Designing a minibinder against a Hymenobacter thioredoxin domain-containing protein

The binder covers a surface of this thioredoxin domain-containing protein formed by two helical stretches and a neighboring strand, where hydrophobic side chains lie among charged ones and exposed backbone. All structures and binding outcomes here are predictions from modelled interfaces, not measurements.

Target sequence: MKIIDTNDEGLRTLIHDYPRVLAKFTSSNCPICELLAPPFERFALDTTYQTTAFLRLDASENPVARKMMDTKVAPFFVSYCRGQLVECDTLRTEEEVLQMLRQLQGCTDTAAVPV

The starting binder has 70 residues in three helices: MLSKEERRYRKILRKARRIFRELASALVRGEDPAEIEYEVEINYDLFGPKYREGVKRMYRRLLREIRAAQ

In silico complex, binder last:
């Protein structure tokens, strides 16, 4: 699936449009964002993740995404299962992104949020 | 020892508290109220349905606390 470049409003909608969503928040002058761009694209095209939407947002232009990063730096990754936030963190390596993706593939309606 | 799920839950709640404290503080300082309330609604949606009522209560409590500290 082609990576979807989006914004705060698009994120709000897209997390409900797909069974699973992985969003990458980038910033200007971000060498690790550039390092992770090819593997992010490769994962998006991998049929293992064909029901997962891969999103990209520029945090410098998206105040809500920027606040969700809090004190963390780009690249910041956020995962959603059926519109529910599962996990978020700054990730620095392809293997870390893969770990978040693997966890996301196992998501169920009861997986992410305690009562 | 906390489970992986409990650590994730606590991390998400700490993040929510920081975000909503910042928004509540901006509102009390008199920053653009329409823009702040818009961001608040987006954040409710972005934490998802299972957190929604809890973070709404958190935001209201933070507003009360910040106003009382004025």
């Amino acid at each position: 699936m082609k990576i979807i470049d989006t914004n705060d409003e698009g994120l709000r909608t897209l997390i409900h449009d797909y069974p699973r969503v992985l969003a990458k928040f980038t910033s200007s002058n971000c060498p690790i964002c550039e390092l992770l761009a090819p593997p992010f694209e490769r994962f998006a095209l991998d049929t293992t993740y064909q029901t997962t939407a891969f999103l990209r947002l520029d945090a410098s232009e998206n105040p809500v995404a920027r606040k969700m990063m809090d004190t963390k730096v780009a690249p910041f990754f956020v995962s959603y299962c059926r519109g529910q936030l599962v996990e978020c963190d700054t990730l620095r390596t392809e293997e870390e992104v893969l770990q978040m993706l693997r966890q996301l593939q196992g998501c169920t309606d009861t997986a992410a949020v305690p009562v | 020892m906390l489970s992986k799920e409990e650590r994730r839950y606590r991390k998400i709640l700490r993040k929510a508290r920081r975000i909503f404290r910042e928004l509540a503080s901006a509102l009390v300082r008199g920053e653009d109220p329409a823009e702040i309330e818009y961001e608040v609604e987006i954040n409710y949606d972005l934490f998802g349905p299972k957190y929604r009522e809890g973070v709404k209560r958190m935001y209201r409590r933070l507003l009360r606390e910040i106003r009382a500290a004025q």

Its first helix runs along target residues Lys67 to Asp70 and Leu85 to Cys88. The second lies against target Glu9, Arg12 and Val64, and the start of the third reaches target Gln84. Each mutant is built on the working design, the best so far, and compared with it.

K50S with Y51R makes the predicted interaction much weaker. Binder Lys50 and Tyr51 both rest against target Gln84, with Lys50 also hydrogen bonding to its backbone. The mutant has no reliable pose, so loss of that packing is only a possible cause.

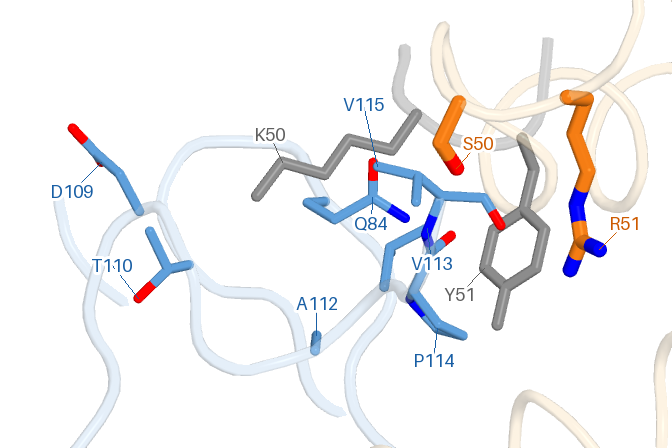
K50S and Y51R, overlaid on the earlier pose near target Gln84 and Val113, with old side chains gray, new ones orange and target residues blue. Each close-up shows one of several predicted models, with close polar atoms joined by dashes; some don't hold up in repeat predictions, and the text doesn't count them.

K11R with E39Q likely ties on binding, and neither is kept. On the first helix, arginine repeats lysine's salt bridge to target Glu87 and hydrogen bond to the Cys88 backbone. On the second, glutamine gives up the salt bridge to target Lys67 and leans on Val64, suggesting that this charge pair is dispensable.

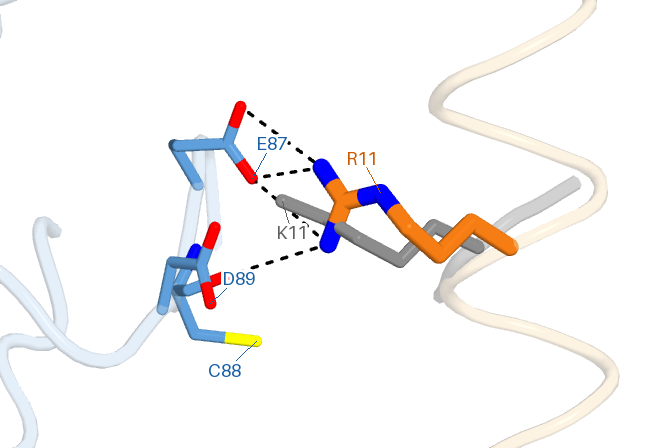
K11R beside target Glu87, Cys88 and Asp89.

The predicted affinity of the E22N, E41Q and F47V mutant comes out far behind, with no dependable pose. In the working design, Glu22 lies against target Lys67, Glu41 grazes Arg12, and Phe47 packs against Leu85. Valine may be too short to replace the ring, though the edits cannot be separated.

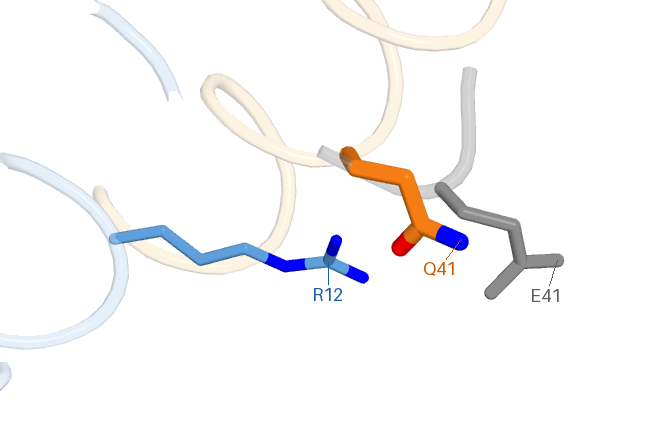
E41Q, overlaid on the earlier pose near target Arg12.

Y38A with L46Y is a predicted loss for binding. Alanine abandons binder Tyr38's hydrogen bond and packing with target Glu9. Tyrosine at 46 keeps leucine's contacts with target Leu11 and Tyr80, but leaves Met68 and reaches Asp8, Arg12 and Val64. Touching more of the target does not necessarily make a better fit.

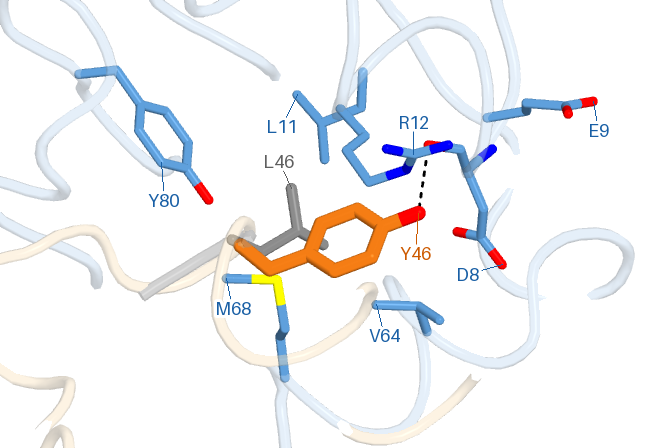
L46Y among target Asp8, Leu11, Arg12, Val64, Met68 and Tyr80.

R18K, I42L and Y51F leave a much weaker binder in the model, without a settled pose. Binder Arg18 pairs with target Asp70, Ile42 sits on Arg12 and Val64, and Tyr51 meets Gln84 and Val113. All three edits are chemically mild, and the original contacts do not reveal which matters.

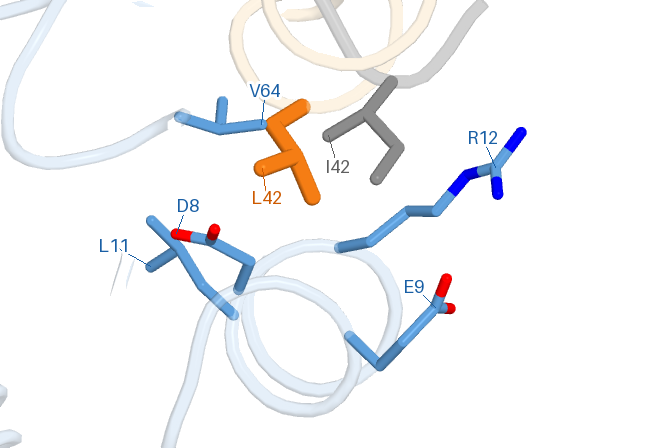
I42L, overlaid on the earlier pose near target Arg12 and Val64.

K4P, K15R and Y38R confer improved predicted binding, and this mutant becomes the working design. Arg38 replaces a hydrogen bond to target Glu9 with a salt bridge, a natural match for an acidic neighbor. Arg15 hydrogen bonds to the backbone of target Met69 as well as Met68, and trades packing on Met68 for Phe76. Position 4 stays off the interface, and no edit can claim the gain alone.

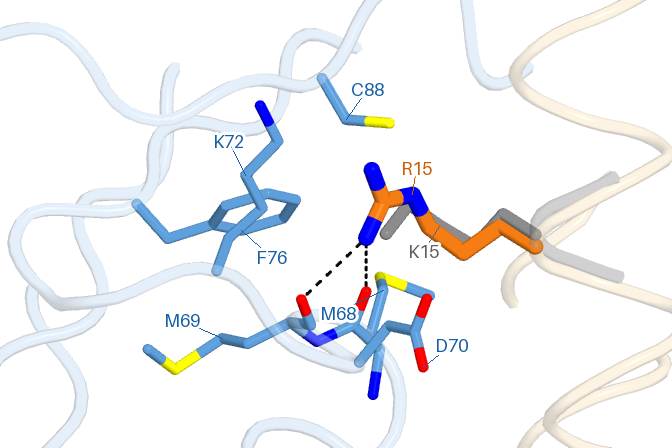
K15R beside target Met68, Met69, Phe76 and Cys88.

E5I, R8Y and K50Y make the modelled interaction far weaker, and its pose becomes uncertain. Binder Glu5 has no lasting contact, while Arg8 lies on target Glu87 and Lys50 on Gln84 and Ala112. Rigid rings may suit this polar edge less well than flexible, basic side chains.

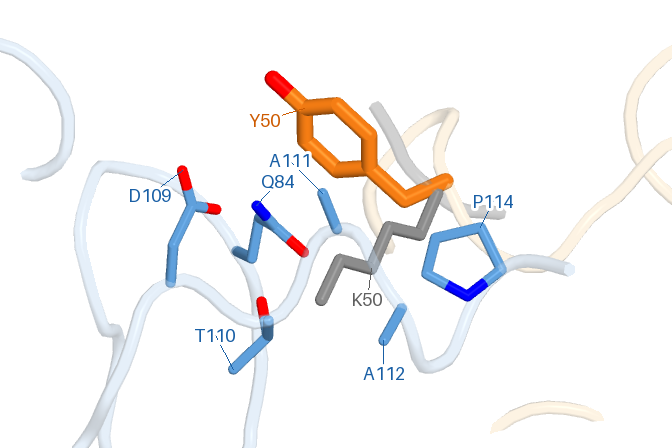
K50Y near target Gln84 and Ala112.

R8V with E39F likely loses heavily on binding. Valine still touches target Glu87 but offers it no opposite charge. Phenylalanine stays on target Pro63 and Val64 and drops the Lys67 salt bridge, while binder Glu22 forms one instead. Since E39Q loses that bridge in a mutant that ties, bulk at 39 or the edit at 8 seems a likelier cause.

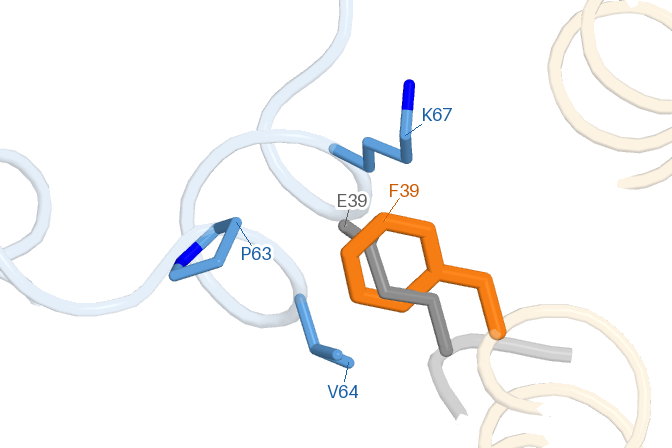
E39F beside target Pro63, Val64 and Lys67.

For E5A with E22I, computed affinity falls far behind and no convincing pose emerges. Binder Glu5 makes no stable contact, which casts suspicion on Glu22. Isoleucine there would remove a negative charge beside target Lys67, but the cause remains open.

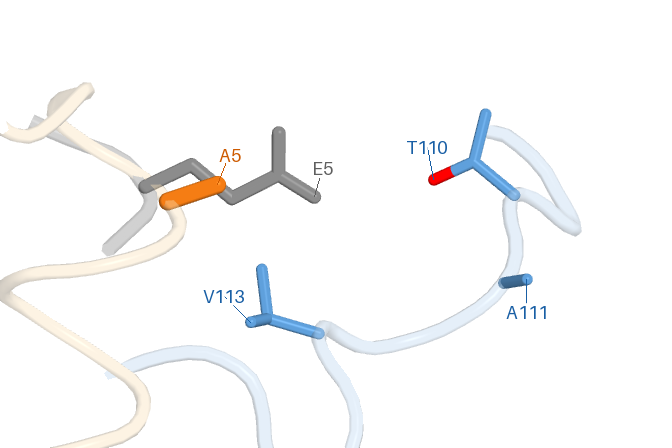
E5A, overlaid on the earlier pose near target Thr110, Ala111 and Val113.

N43R with F47Y is a large predicted loss, and the binder cannot be placed reliably. Binder Asn43 only brushes target Val64, while Phe47 packs against Leu85 and hydrogen bonds to the Gln84 backbone. A long cation near target Lys67, or a hydroxyl in a hydrophobic patch, could each be costly.

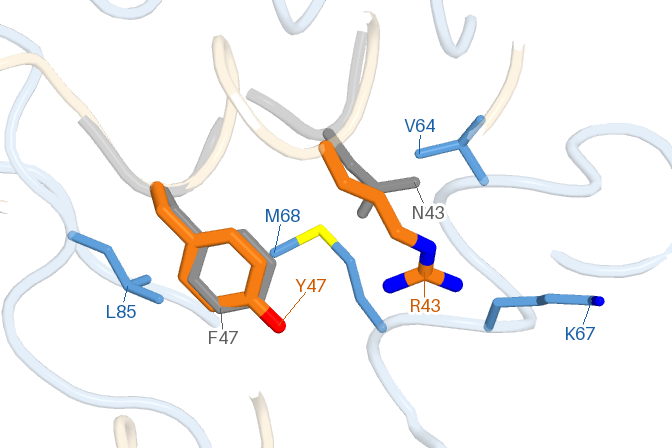
F47Y and N43R near target Val64, Lys67, Met68 and Leu85.

Y9F, E35Q and E39M are expected to leave the binder much weaker. Position 9 loses its contact with target Val113, and 35 still just skims Pro63. Met39 packs against target Pro63, Val64 and Lys67 without the salt bridge. As with phenylalanine, a hydrophobic residue at 39 fits in the model but accompanies a loss.

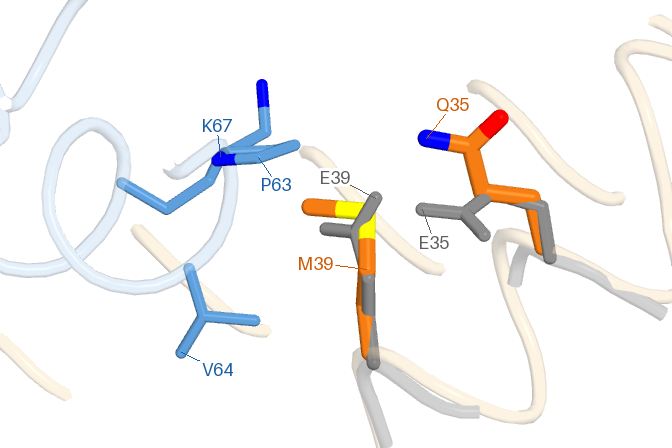
E39M and E35Q beside target Pro63, Val64 and Lys67.

Y9L, K11F and R15H sharply diminish predicted binding. Phe11 touches target Lys72 and Cys88 but forfeits lysine's salt bridges to Glu87 and Asp89 and its hydrogen bond to the Cys88 backbone. His15 keeps the bond to target Met68 but not Met69, and Leu9 leaves Val113. Removing positive charge beside an acidic stretch plausibly contributes.

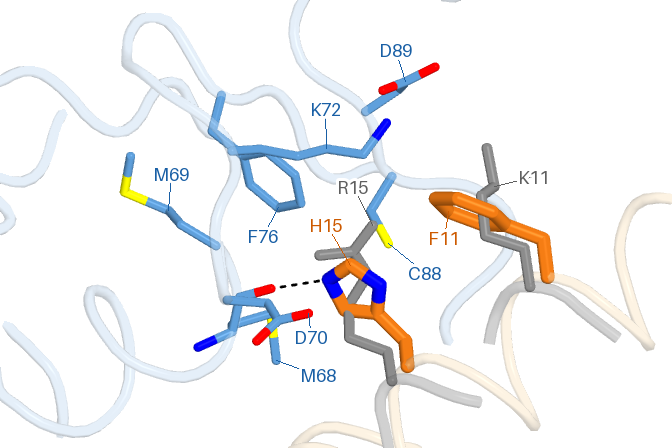
R15H and K11F near target Met68, Met69, Lys72, Cys88 and Asp89.

L13F, L46K and F47L make the predicted interaction much weaker, with no trustworthy pose. Binder Leu13 touches target Val115, while Leu46 and Phe47 cover Leu11, Met68 and Leu85. Lysine would bring a charge into that hydrophobic patch, which is usually expensive.

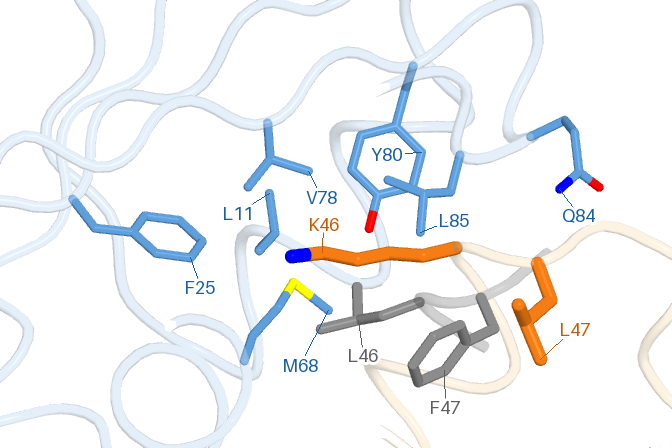
L46K and F47L, overlaid on the earlier pose near target Leu11, Met68, Tyr80 and Leu85.

R15K, R38K and L46D likely lose by a wide margin, and the pose is again unresolved. Lysines preserve the charge that binder Arg15 offers the target Met68 backbone and Arg38 offers Glu9. Aspartate is the more drastic change, putting a carboxylate where leucine packs against target Leu11 and Met68.

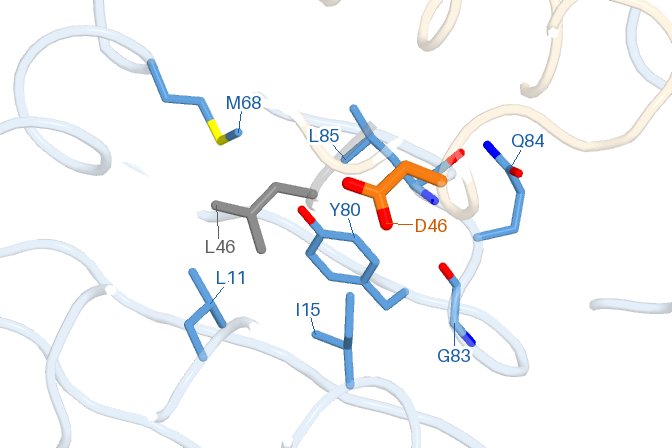
L46D, overlaid on the earlier pose near target Leu11, Ile15, Met68 and Tyr80.

With R15K and R57P, predicted affinity comes out ahead, and both are carried forward. The restored Lys15 loses the bond to target Met69 and the contact with Phe76 but packs against Met68, which binder Phe47 now also touches. Position 57, on the third helix, has no steady contact before or after. The contacts do not clearly explain the gain, but lysine at 15 is evidently tolerated.

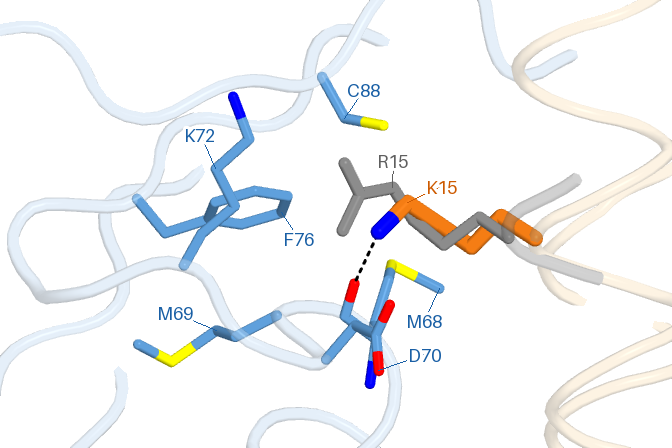
R15K beside target Met68, Met69, Phe76 and Cys88.

K11R with E65A makes no real difference to predicted binding, so the working design stands. Arginine keeps the salt bridge to target Glu87 and adds a hydrogen bond to the Cys88 backbone, while binder Lys15 loses its packing on Met68. Binder position 65 stays clear of the target.

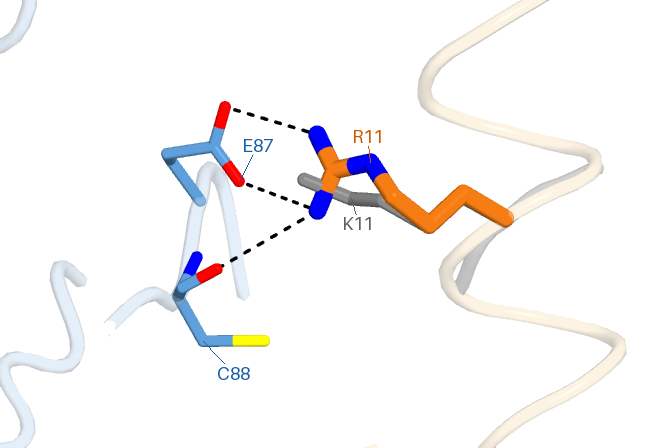
K11R beside target Glu87 and Cys88.

K11R, N43T and K56E leave a stronger binder in the model, which becomes the working design. Arg11 again bonds to target Glu87 and Cys88, Thr43 grazes Val64 as asparagine does, and position 56 makes no lasting contact. Binder Ile19 gains target Met68 as Leu46 loses it, and Ile42 gains Asp8. Because both other K11R mutants tie, the new companions may matter, perhaps indirectly.

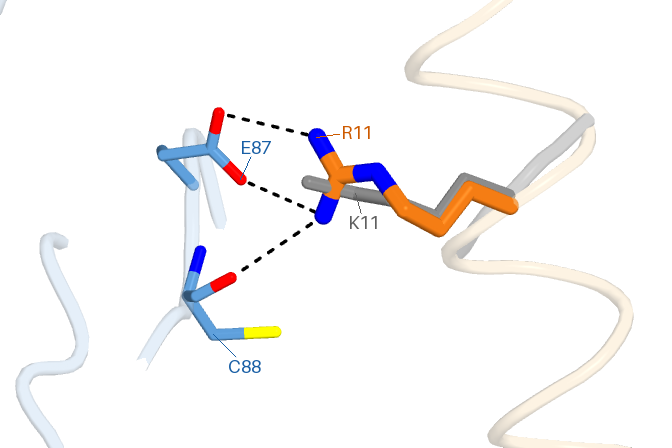
K11R beside target Glu87 and Cys88.

R18K with E39D confers no change in predicted binding and is not adopted. Lysine preserves arginine's packing and salt bridge with target Asp70. The shorter aspartate keeps target Val64 but loses Pro63 and Lys67, again suggesting that the salt bridge at 39 is optional.

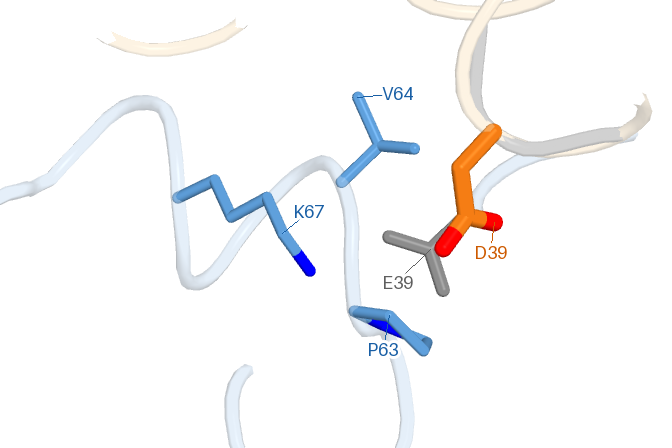
E39D beside target Pro63, Val64 and Lys67.

The best design carries K4P, K11R, Y38R, N43T, K56E and R57P. It has a confidently modelled interface and is predicted to bind far better than the start: MLSPEERRYRRILRKARRIFRELASALVRGEDPAEIEREVEITYDLFGPKYREGVEPMYRRLLREIRAAQ

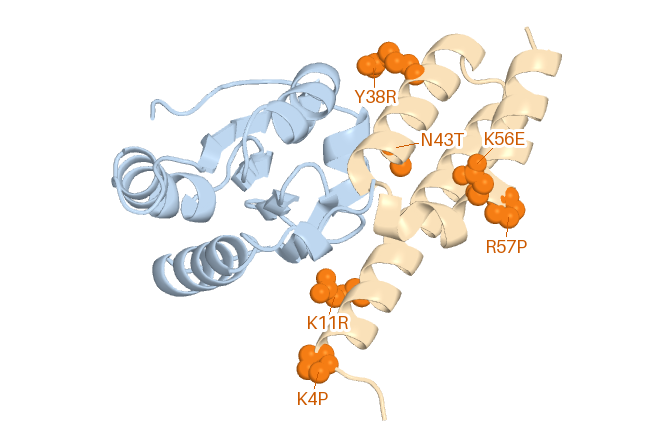
The whole final complex, with the target pale blue, the binder pale orange and side chains that differ from the start as orange spheres.

The predictions favor a hydrophobic center, with binder Ile19, Ile42, Leu46 and Phe47 covering target Leu11, Val64, Met68 and Leu85, and backbone hydrogen bonds from binder positions 46, 47 and 50 to target Tyr80 and Gln84. Around it, they favor lysine or arginine at 11 for target Glu87, at 15 for the Met68 backbone and at 18 for Asp70. Binder Arg38 complements target Glu9, and Asp45 complements Arg12. Position 39 appears to want a polar side chain, whether or not it reaches target Lys67.

They argue against charge at binder position 46, large hydrophobic residues at 11 or 39, and replacing Arg8, Glu22, Phe47, Lys50 or Tyr51. Each of these warnings comes from edits made in combination, so it is a caution about the position and does not establish a cause.